# Reshaping a minibinder against a HigA2-like protein

The surface covered by the binder was largely helical, with nonpolar side chains bordered by charged residues and short loops. It belonged to a HigA2-like helix-turn-helix domain-containing protein, and its partner was an 87-residue minibinder. Every structure and outcome here came from computation, not from laboratory measurement.

Target sequence: MKKKIEYTESCGNVFADLGVDAPDEMLAKSRLALEVLKIIKNRKLTQAQAAKILDTDQSQISILKTGDCLQRFTFDRLLSWLTKLDRDVTLTVRHKPRNHESGLLEVSV

Starting binder: MSYYKITIDSGNKSREELEKFAQEIAKELKKEFPGPSPLEVKIEDYGIPSIQVPSKIISFEELRKFLIKNFLYELLENEFTVRIRKV

Structure prediction before any mutation:
């Protein structure tokens, strides 16, 4: 009887799969950043138009598009940008289940 | 000779879509880390594409940074899983 080749599943976090530090925080930021970029694209905004709406300069939008600079963006800034793009943002904090080692940070868009 | 094997998978994409993405990665990787040989996209068991990259032209850390720099949002938006293994 042949041994079954064991399949190692992804944990669903690209940063963890690639061994990046603080993968849950990076994933949460990346999901917010992706939503910002999708709105800009879907509204067909130029970088100049988006920068004006976001009260920032065009270089910040270019930097956001490159994934390796995401740690330069705070959650405060990304949340503020979403509201300037007419998104309602609701933050919910729940009691951690007793069987978790620490609280979970998760963004669902 | 040692290689990094990059595999690309997704639960919601066709083989053709996975191969197209793997070719895009290989093209961009060759541009940023040129070498004498083309980078080949292969189809592994179960139809999963892979890219083999000589480990002498790029370190693991450089390859990780390259993928995040260039493909983070595409990986997230399309729910791709990318794995790197040294062979």
């Amino acid at each position: 009887m042949k041994k079954k080749i064991e399949y190692t599943e992804s944990c669903g976090n690209v940063f963890a799969d690639l061994g990046v530090d603080a993968p849950d925080e990076m994933l949460a930021k990346s999901r917010l950043a992706l939503e910002v970029l999708k709105i800009i694209k879907n509204r067909k905004l130029t970088q100049a138009q988006a920068a004006k709406i976001l009260d920032t300069d065009q270089s910040q939008i270019s930097i956001l598009k490159t994934g390796d600079c995401l740690q330069r963006f705070t959650f405060d800034r990304l949340l503020s940008w979403l509201t300037k793009l007419d998104r309602d943002v609701t933050l919910t904090v729940r009691h951690k289940p007793r069987n978790h080692e620490s609280g979970l940070l998760e963004v669902s868009v | 000779m040692s290689y990094y094997k990059i595999t690309i998978d997704s639960g919601n994409k066709s083989r053709e879509e996975l191969e197209k993405f793997a070719q895009e990665i290989a093209k961009e990787l060759k541009k940023e880390f040129p070498g004498p040989s083309p980078l080949e996209v292969k189809i592994e068991d179960y139809g999963i594409p892979s890219i083999q990259v000589p480990s002498k032209i790029i370190s693991f850390e450089e390859l990780r940074k390259f993928l995040i720099k260039n493909f983070l949002y595409e990986l997230l938006e399309n729910e791709f899983t990318v794995r790197i293994r040294k062979v």

The binder initially relied on its second helix for most contacts. Its R64, I68 and L72 lay over a patch that included target F15 and L18, while its Y73 lay against target A33, L34 and L37. From the fourth strand, binder I84 also reached target L18. At each step, a script made substitutions in the best design so far, called the template.

## The second helix and the neighboring strands

In step 1, under Y73F, predicted affinity for the target went up. The binder's tyrosine had rested against target A33, L34, L37 and K65 and formed a hydrogen bond to the backbone of L64. Phenylalanine gave up that bond, kept the packing and also reached target T66 and C69. A buried hydroxyl must repay the cost of leaving water, so the plain ring may have suited this site better. The variant became the template.

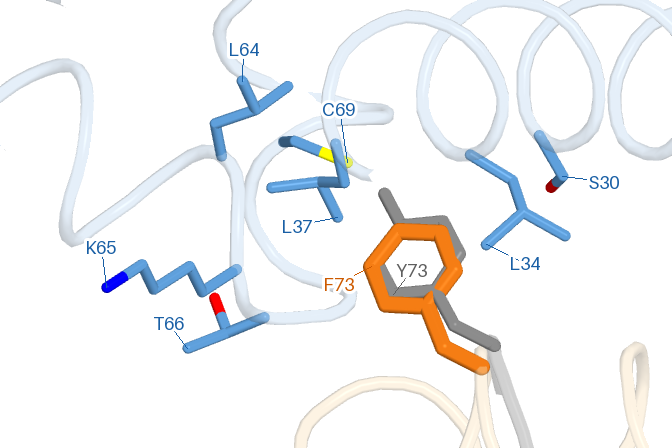
Y73F is shown with the old side chain in gray, the new one in orange and target residues, including L34, L37, L64 and C69, in blue. Each close-up shows one of several predicted models, with close polar atoms joined by dashes; the description keeps to bonds found in a majority of the models.

In step 2, the M1G and T7F variant was set against the template, and its predicted binding was superior. Neither the terminal position nor position 7, in the first strand, held a steady target contact before or after. Elsewhere, binder R83 gained packing against target Y7, and binder L75 left target V14. These shifts did not clearly explain the gain. Both substitutions were carried forward.

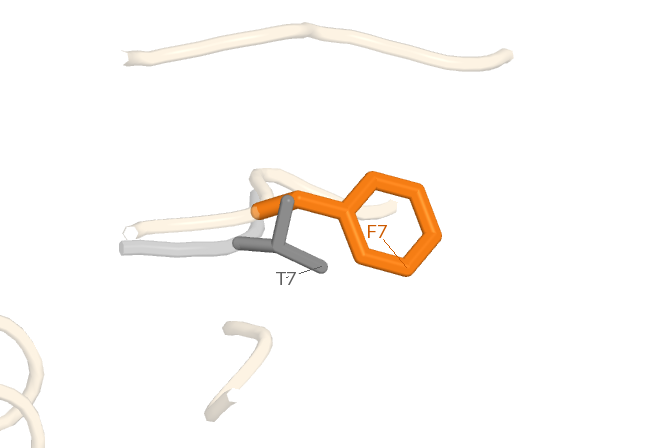
T7F is shown, with no target residue near enough to be drawn.

In step 3, the binding prediction for R83K was no change. On the fourth strand, arginine had lain against target Y7 and formed a salt bridge with D17. Lysine touched both and replaced the salt bridge with a hydrogen bond to the backbone of target E9, apparently an even exchange. The template was retained.

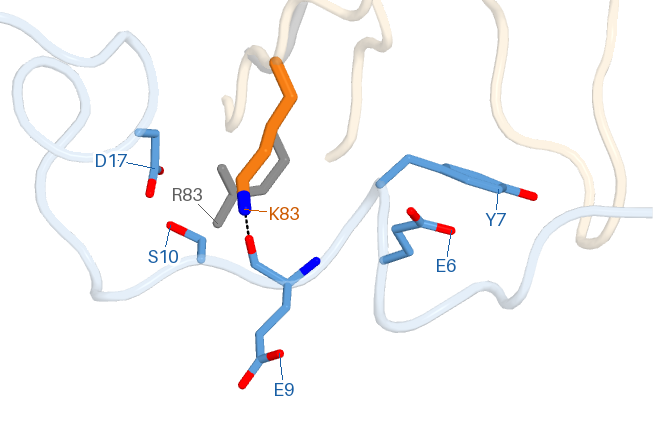
R83K is shown near target Y7, E9 and D17.

In step 4, under K5A and R83K, computed affinity held steady. Binder position 5, in the first strand, had no lasting target contact in either form. K83 again bonded to the backbone of target E9, this time preserving the salt bridge with D17 but leaving Y7. Either long, positive side chain seemed acceptable beside these acidic residues. Neither substitution was adopted.

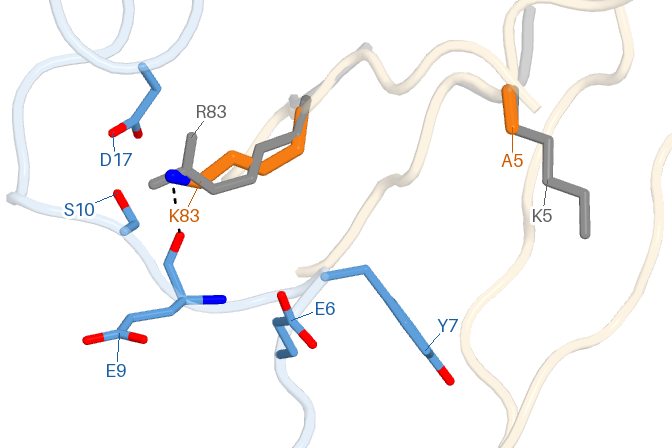
R83K and K5A are shown with target Y7, E9 and D17.

In step 5, the variant carrying R64S, L72Y and R83L was compared with the template, and its predicted binding was far inferior. Binder R64 had bonded to the backbone of target L18 and G19, L72 had nestled among target F15, S30, G67 and L70, and R83 had paired with target D17. Serine shortened the first side chain, tyrosine enlarged the second and leucine removed the charge of the third. Any of these could have mattered, but the variant could not be placed reliably on the target. It was discarded.

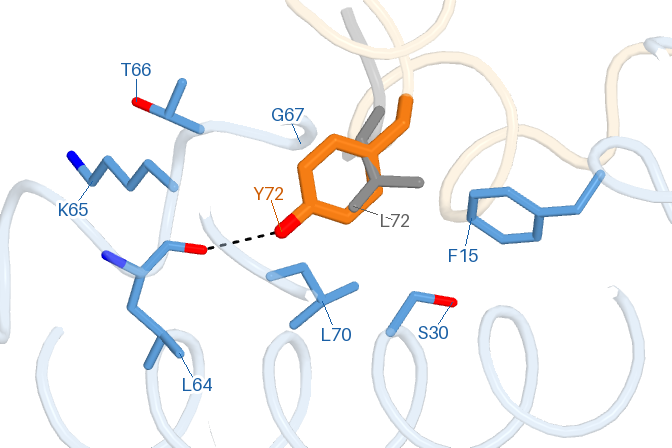
L72Y is shown among target F15, S30, G67 and L70.

In step 6, the prediction for F60A with F73N was a large loss of binding. Binder F60, in the second helix, had only grazed target L18, and alanine held no contact. N73 barely reached target L34, whereas the ring had spanned a pocket formed by A33, L34, L37, K65, T66 and C69. A small polar amide probably filled that pocket poorly, although F60A may have contributed. The template stayed.

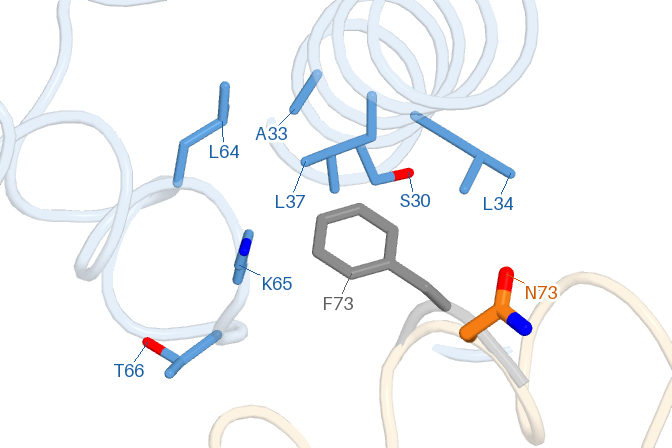
F73N is shown beside target A33, L34, L37 and K65.

In step 7, under K69M and I84N, modelled affinity fell sharply. In the second helix, M69 preserved lysine's contact with target D68 and its main-chain hydrogen bond to G67, and also touched T66. In the fourth strand, N84 lost isoleucine's packing against target L18 and merely brushed D17, while binder R83 lost its salt bridge. Removing nonpolar cover from L18 seemed the likelier cause, but the substitutions were not tested separately. Both were dropped.

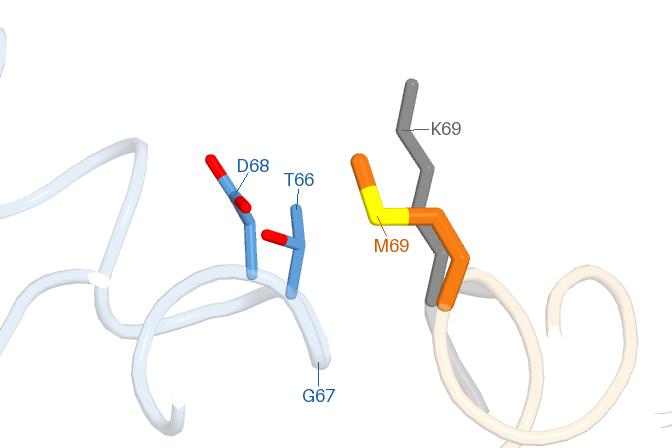
K69M is shown next to target T66, G67 and D68.

## Around target Y7 and F15

In step 8, the I48H, L72I and R83K variant was set against the template, and its computed binding was superior. In the third strand, H48 lost the contact that isoleucine had made with target Y7, while binder Y46 gained one. Of leucine's former partners, I72 kept only target F15, and neighboring binder F73 extended to target S30. K83 lay against target T8 and D17 without arginine's salt bridge.

Since R83K alone had been neutral, the gain probably involved one of the other substitutions or the combination. All three entered the template, in which binder F7 also rested against target Y7.

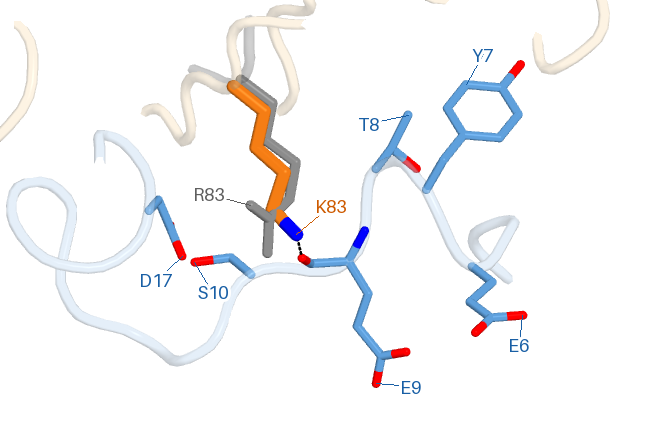
R83K is shown near target Y7, T8 and D17.

In step 9, the binding prediction for S10E with I68S was a large loss. Binder S10 had occupied a loop without steady target contact, whereas I68 had pressed against target F15 from the second helix. No dependable bound arrangement emerged for the variant. Serine was plausibly too small and polar to cover the aromatic ring, though an effect of the new glutamate could not be excluded. The variant was set aside.

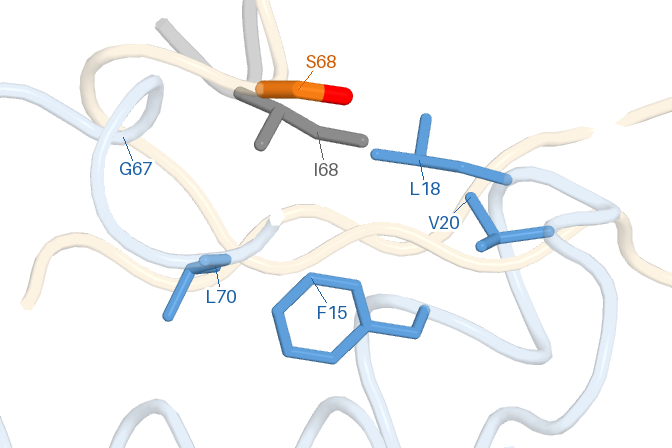
I68S is shown near target F15, L18 and V20, with the variant laid onto the earlier design's pose.

In step 10, under I68Y and F73E, predicted affinity dropped steeply. Tyrosine added bulk where isoleucine had met target F15, and glutamate put a charge in place of the ring beside target L34 and L37. Crowding and the cost of burying a carboxylate were both possible explanations, but the modelled complex was too uncertain to reveal new contacts. The template was unchanged.

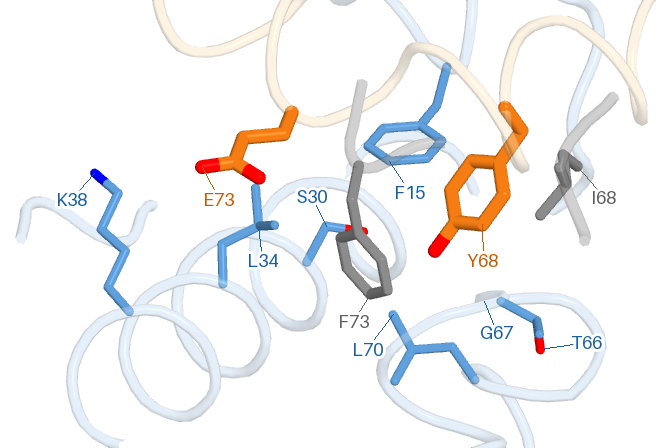
I68Y and F73E are shown with target F15, S30, L34 and K38.

## The third and fourth strands

In step 11, the P54E variant was compared with the template, and its predicted binding was far inferior. Neither residue at this third-strand position had a steady target contact. Nevertheless, binder F7 and Y46 both left target Y7, and binder K83 left target D17. Proline restricts the backbone, so it may have held the strands in a shape that supported those contacts. P54 was kept.

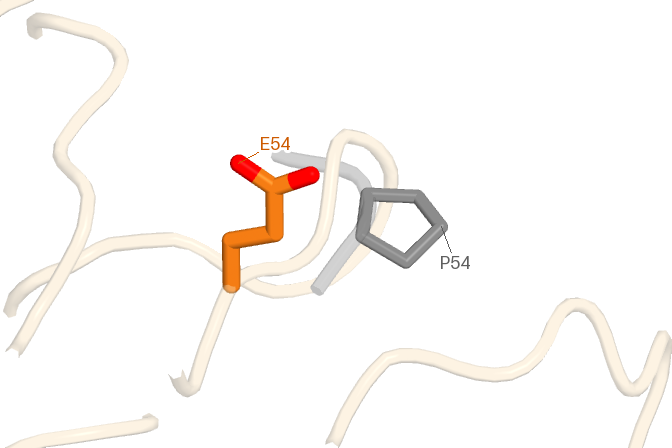
P54E is shown with the old binder laid onto the new pose and no target residue close enough to draw.

In step 12, the binding prediction for R85Q was no change. On the fourth strand, arginine had only skimmed target Y7, and glutamine made similarly faint contact with target I5, as might be expected at the rim of an interface. Binder F7 lost its contact with target Y7, suggesting that this contact alone was dispensable. The substitution was not carried forward.

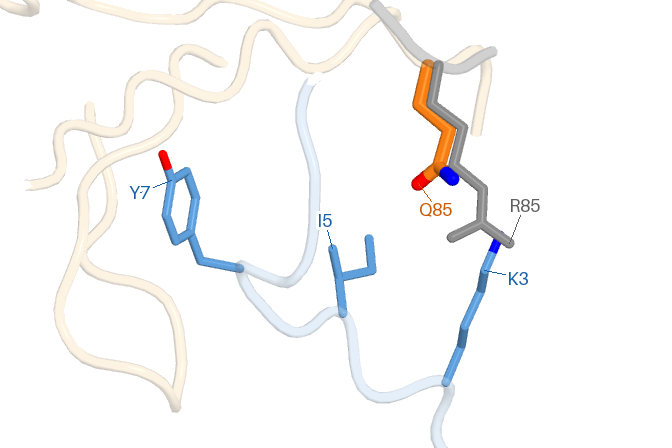
R85Q is shown near target K3, I5 and Y7.

## Along the second helix and at the chain end

In step 13, under G11Y and L67W, computed affinity went far down. Binder loop position 11 remained without steady target contact. In the second helix, tryptophan packed against target L18, which leucine had scarcely reached, and binder I68 gained target G67. However, binder F7 left target Y7 and binder K83 left target D17. The larger ring or the loss of a flexible glycine may have disturbed the fit. Both substitutions were rejected.

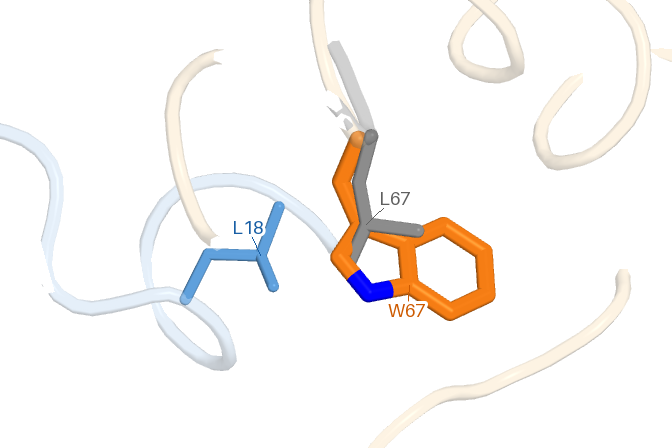
L67W is shown beside target L18.

In step 14, the F73A variant was set against the template, and its modelled binding was far inferior. Phenylalanine had contacted target S30, A33, L34, L37, K65, T66 and C69, whereas alanine's methyl group only grazed L34. Binder L76 shifted from target S30 to L34, and binder E77 and K83 lost target K38 and D17, respectively. This single substitution isolated position 73 and supported the inference that the pocket needed a large nonpolar occupant. F73 stayed.

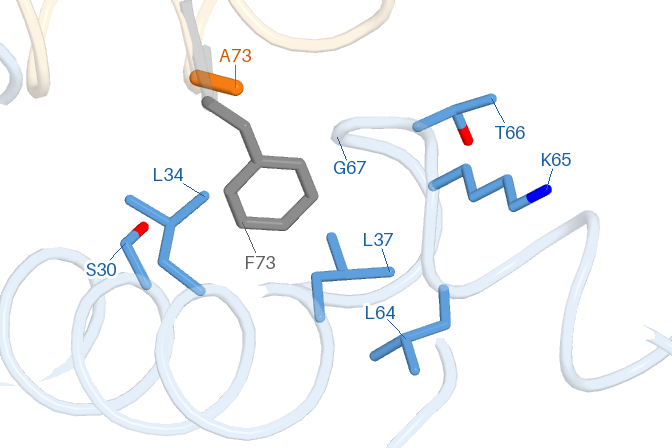
F73A is shown among target S30, L34, L37 and K65.

In step 15, the prediction for V87Q was no change in binding. The binder's last residue had no persistent target contact as valine or glutamine, which probably explained its tolerance of a polar group. Binder D9 gained a contact with target T8 without evident benefit, and the template was retained.

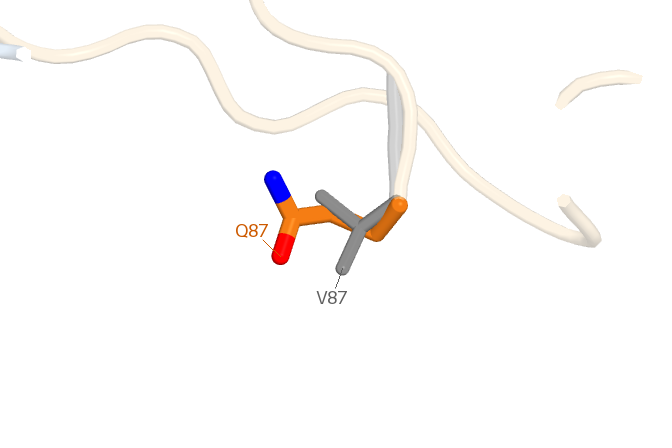
V87Q is shown, with no target residue within drawing distance.

In step 16, under R64M, predicted affinity went down. Methionine preserved arginine's packing against target L18 and V20 but lost the hydrogen bonds to the backbone of L18 and G19. Binder F7 also left target Y7, a loss tolerated in step 12. The decline therefore pointed to arginine's polar tip, which can donate hydrogen bonds to backbone carbonyls as methionine cannot. R64 was kept.

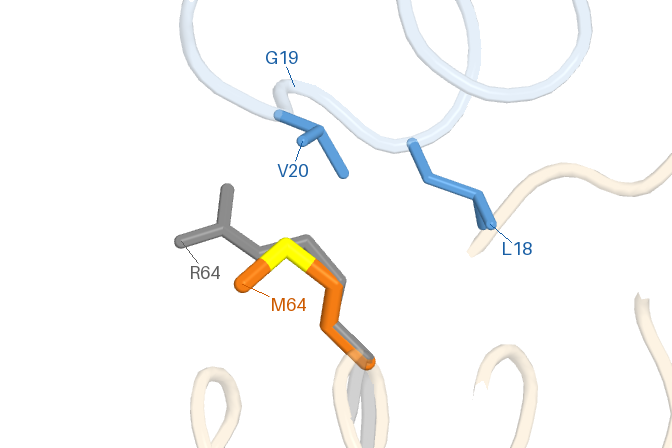
R64M is shown beside target L18, G19 and V20.

## The assembled interface

The best design was the template established in step 8. It carried M1G, T7F, I48H, L72I, Y73F and R83K, its interface was modelled with confidence, and its predicted binding was far better than that of the starting binder.

Final binder: GSYYKIFIDSGNKSREELEKFAQEIAKELKKEFPGPSPLEVKIEDYGHPSIQVPSKIISFEELRKFLIKNFIFELLENEFTVKIRKV

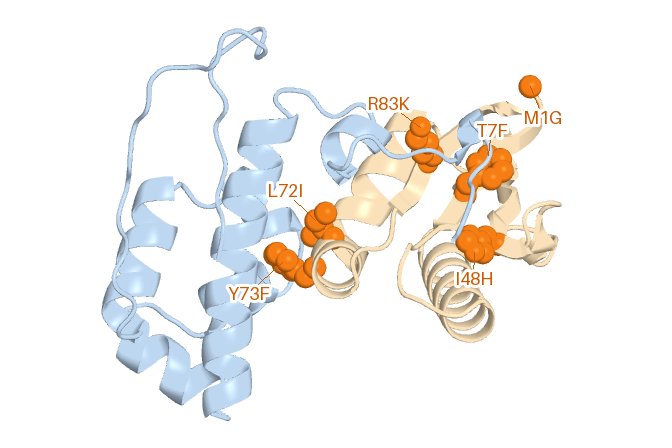
The final complex is shown with the target in pale blue, the binder in pale orange and the side chains that differ from the start as orange spheres.

The predictions favored a nonpolar face on the binder's second helix, centered on phenylalanine at position 73 in the pocket around target L34 and L37. Isoleucines at 68 and 72 covered target F15. Arginine at 64 combined packing with hydrogen bonds to the target backbone, and the main chain at 69 bonded to target G67. On the fourth strand, the favored arrangement placed nonpolar V82 and I84 against target L18 and a long, positive side chain at 83 near target D17. Binder positions 85 and 87 tolerated glutamine.

The clearest things to avoid, according to the single substitutions, were shrinking the ring at 73, removing the hydrogen-bond donors at 64 and replacing P54 with glutamate, even though that proline held no target contact. The predictions also disfavored polar replacements at 68, 73 and 84 and bulky rings at 67, 68 and 72, although that evidence came from combined substitutions and was less certain.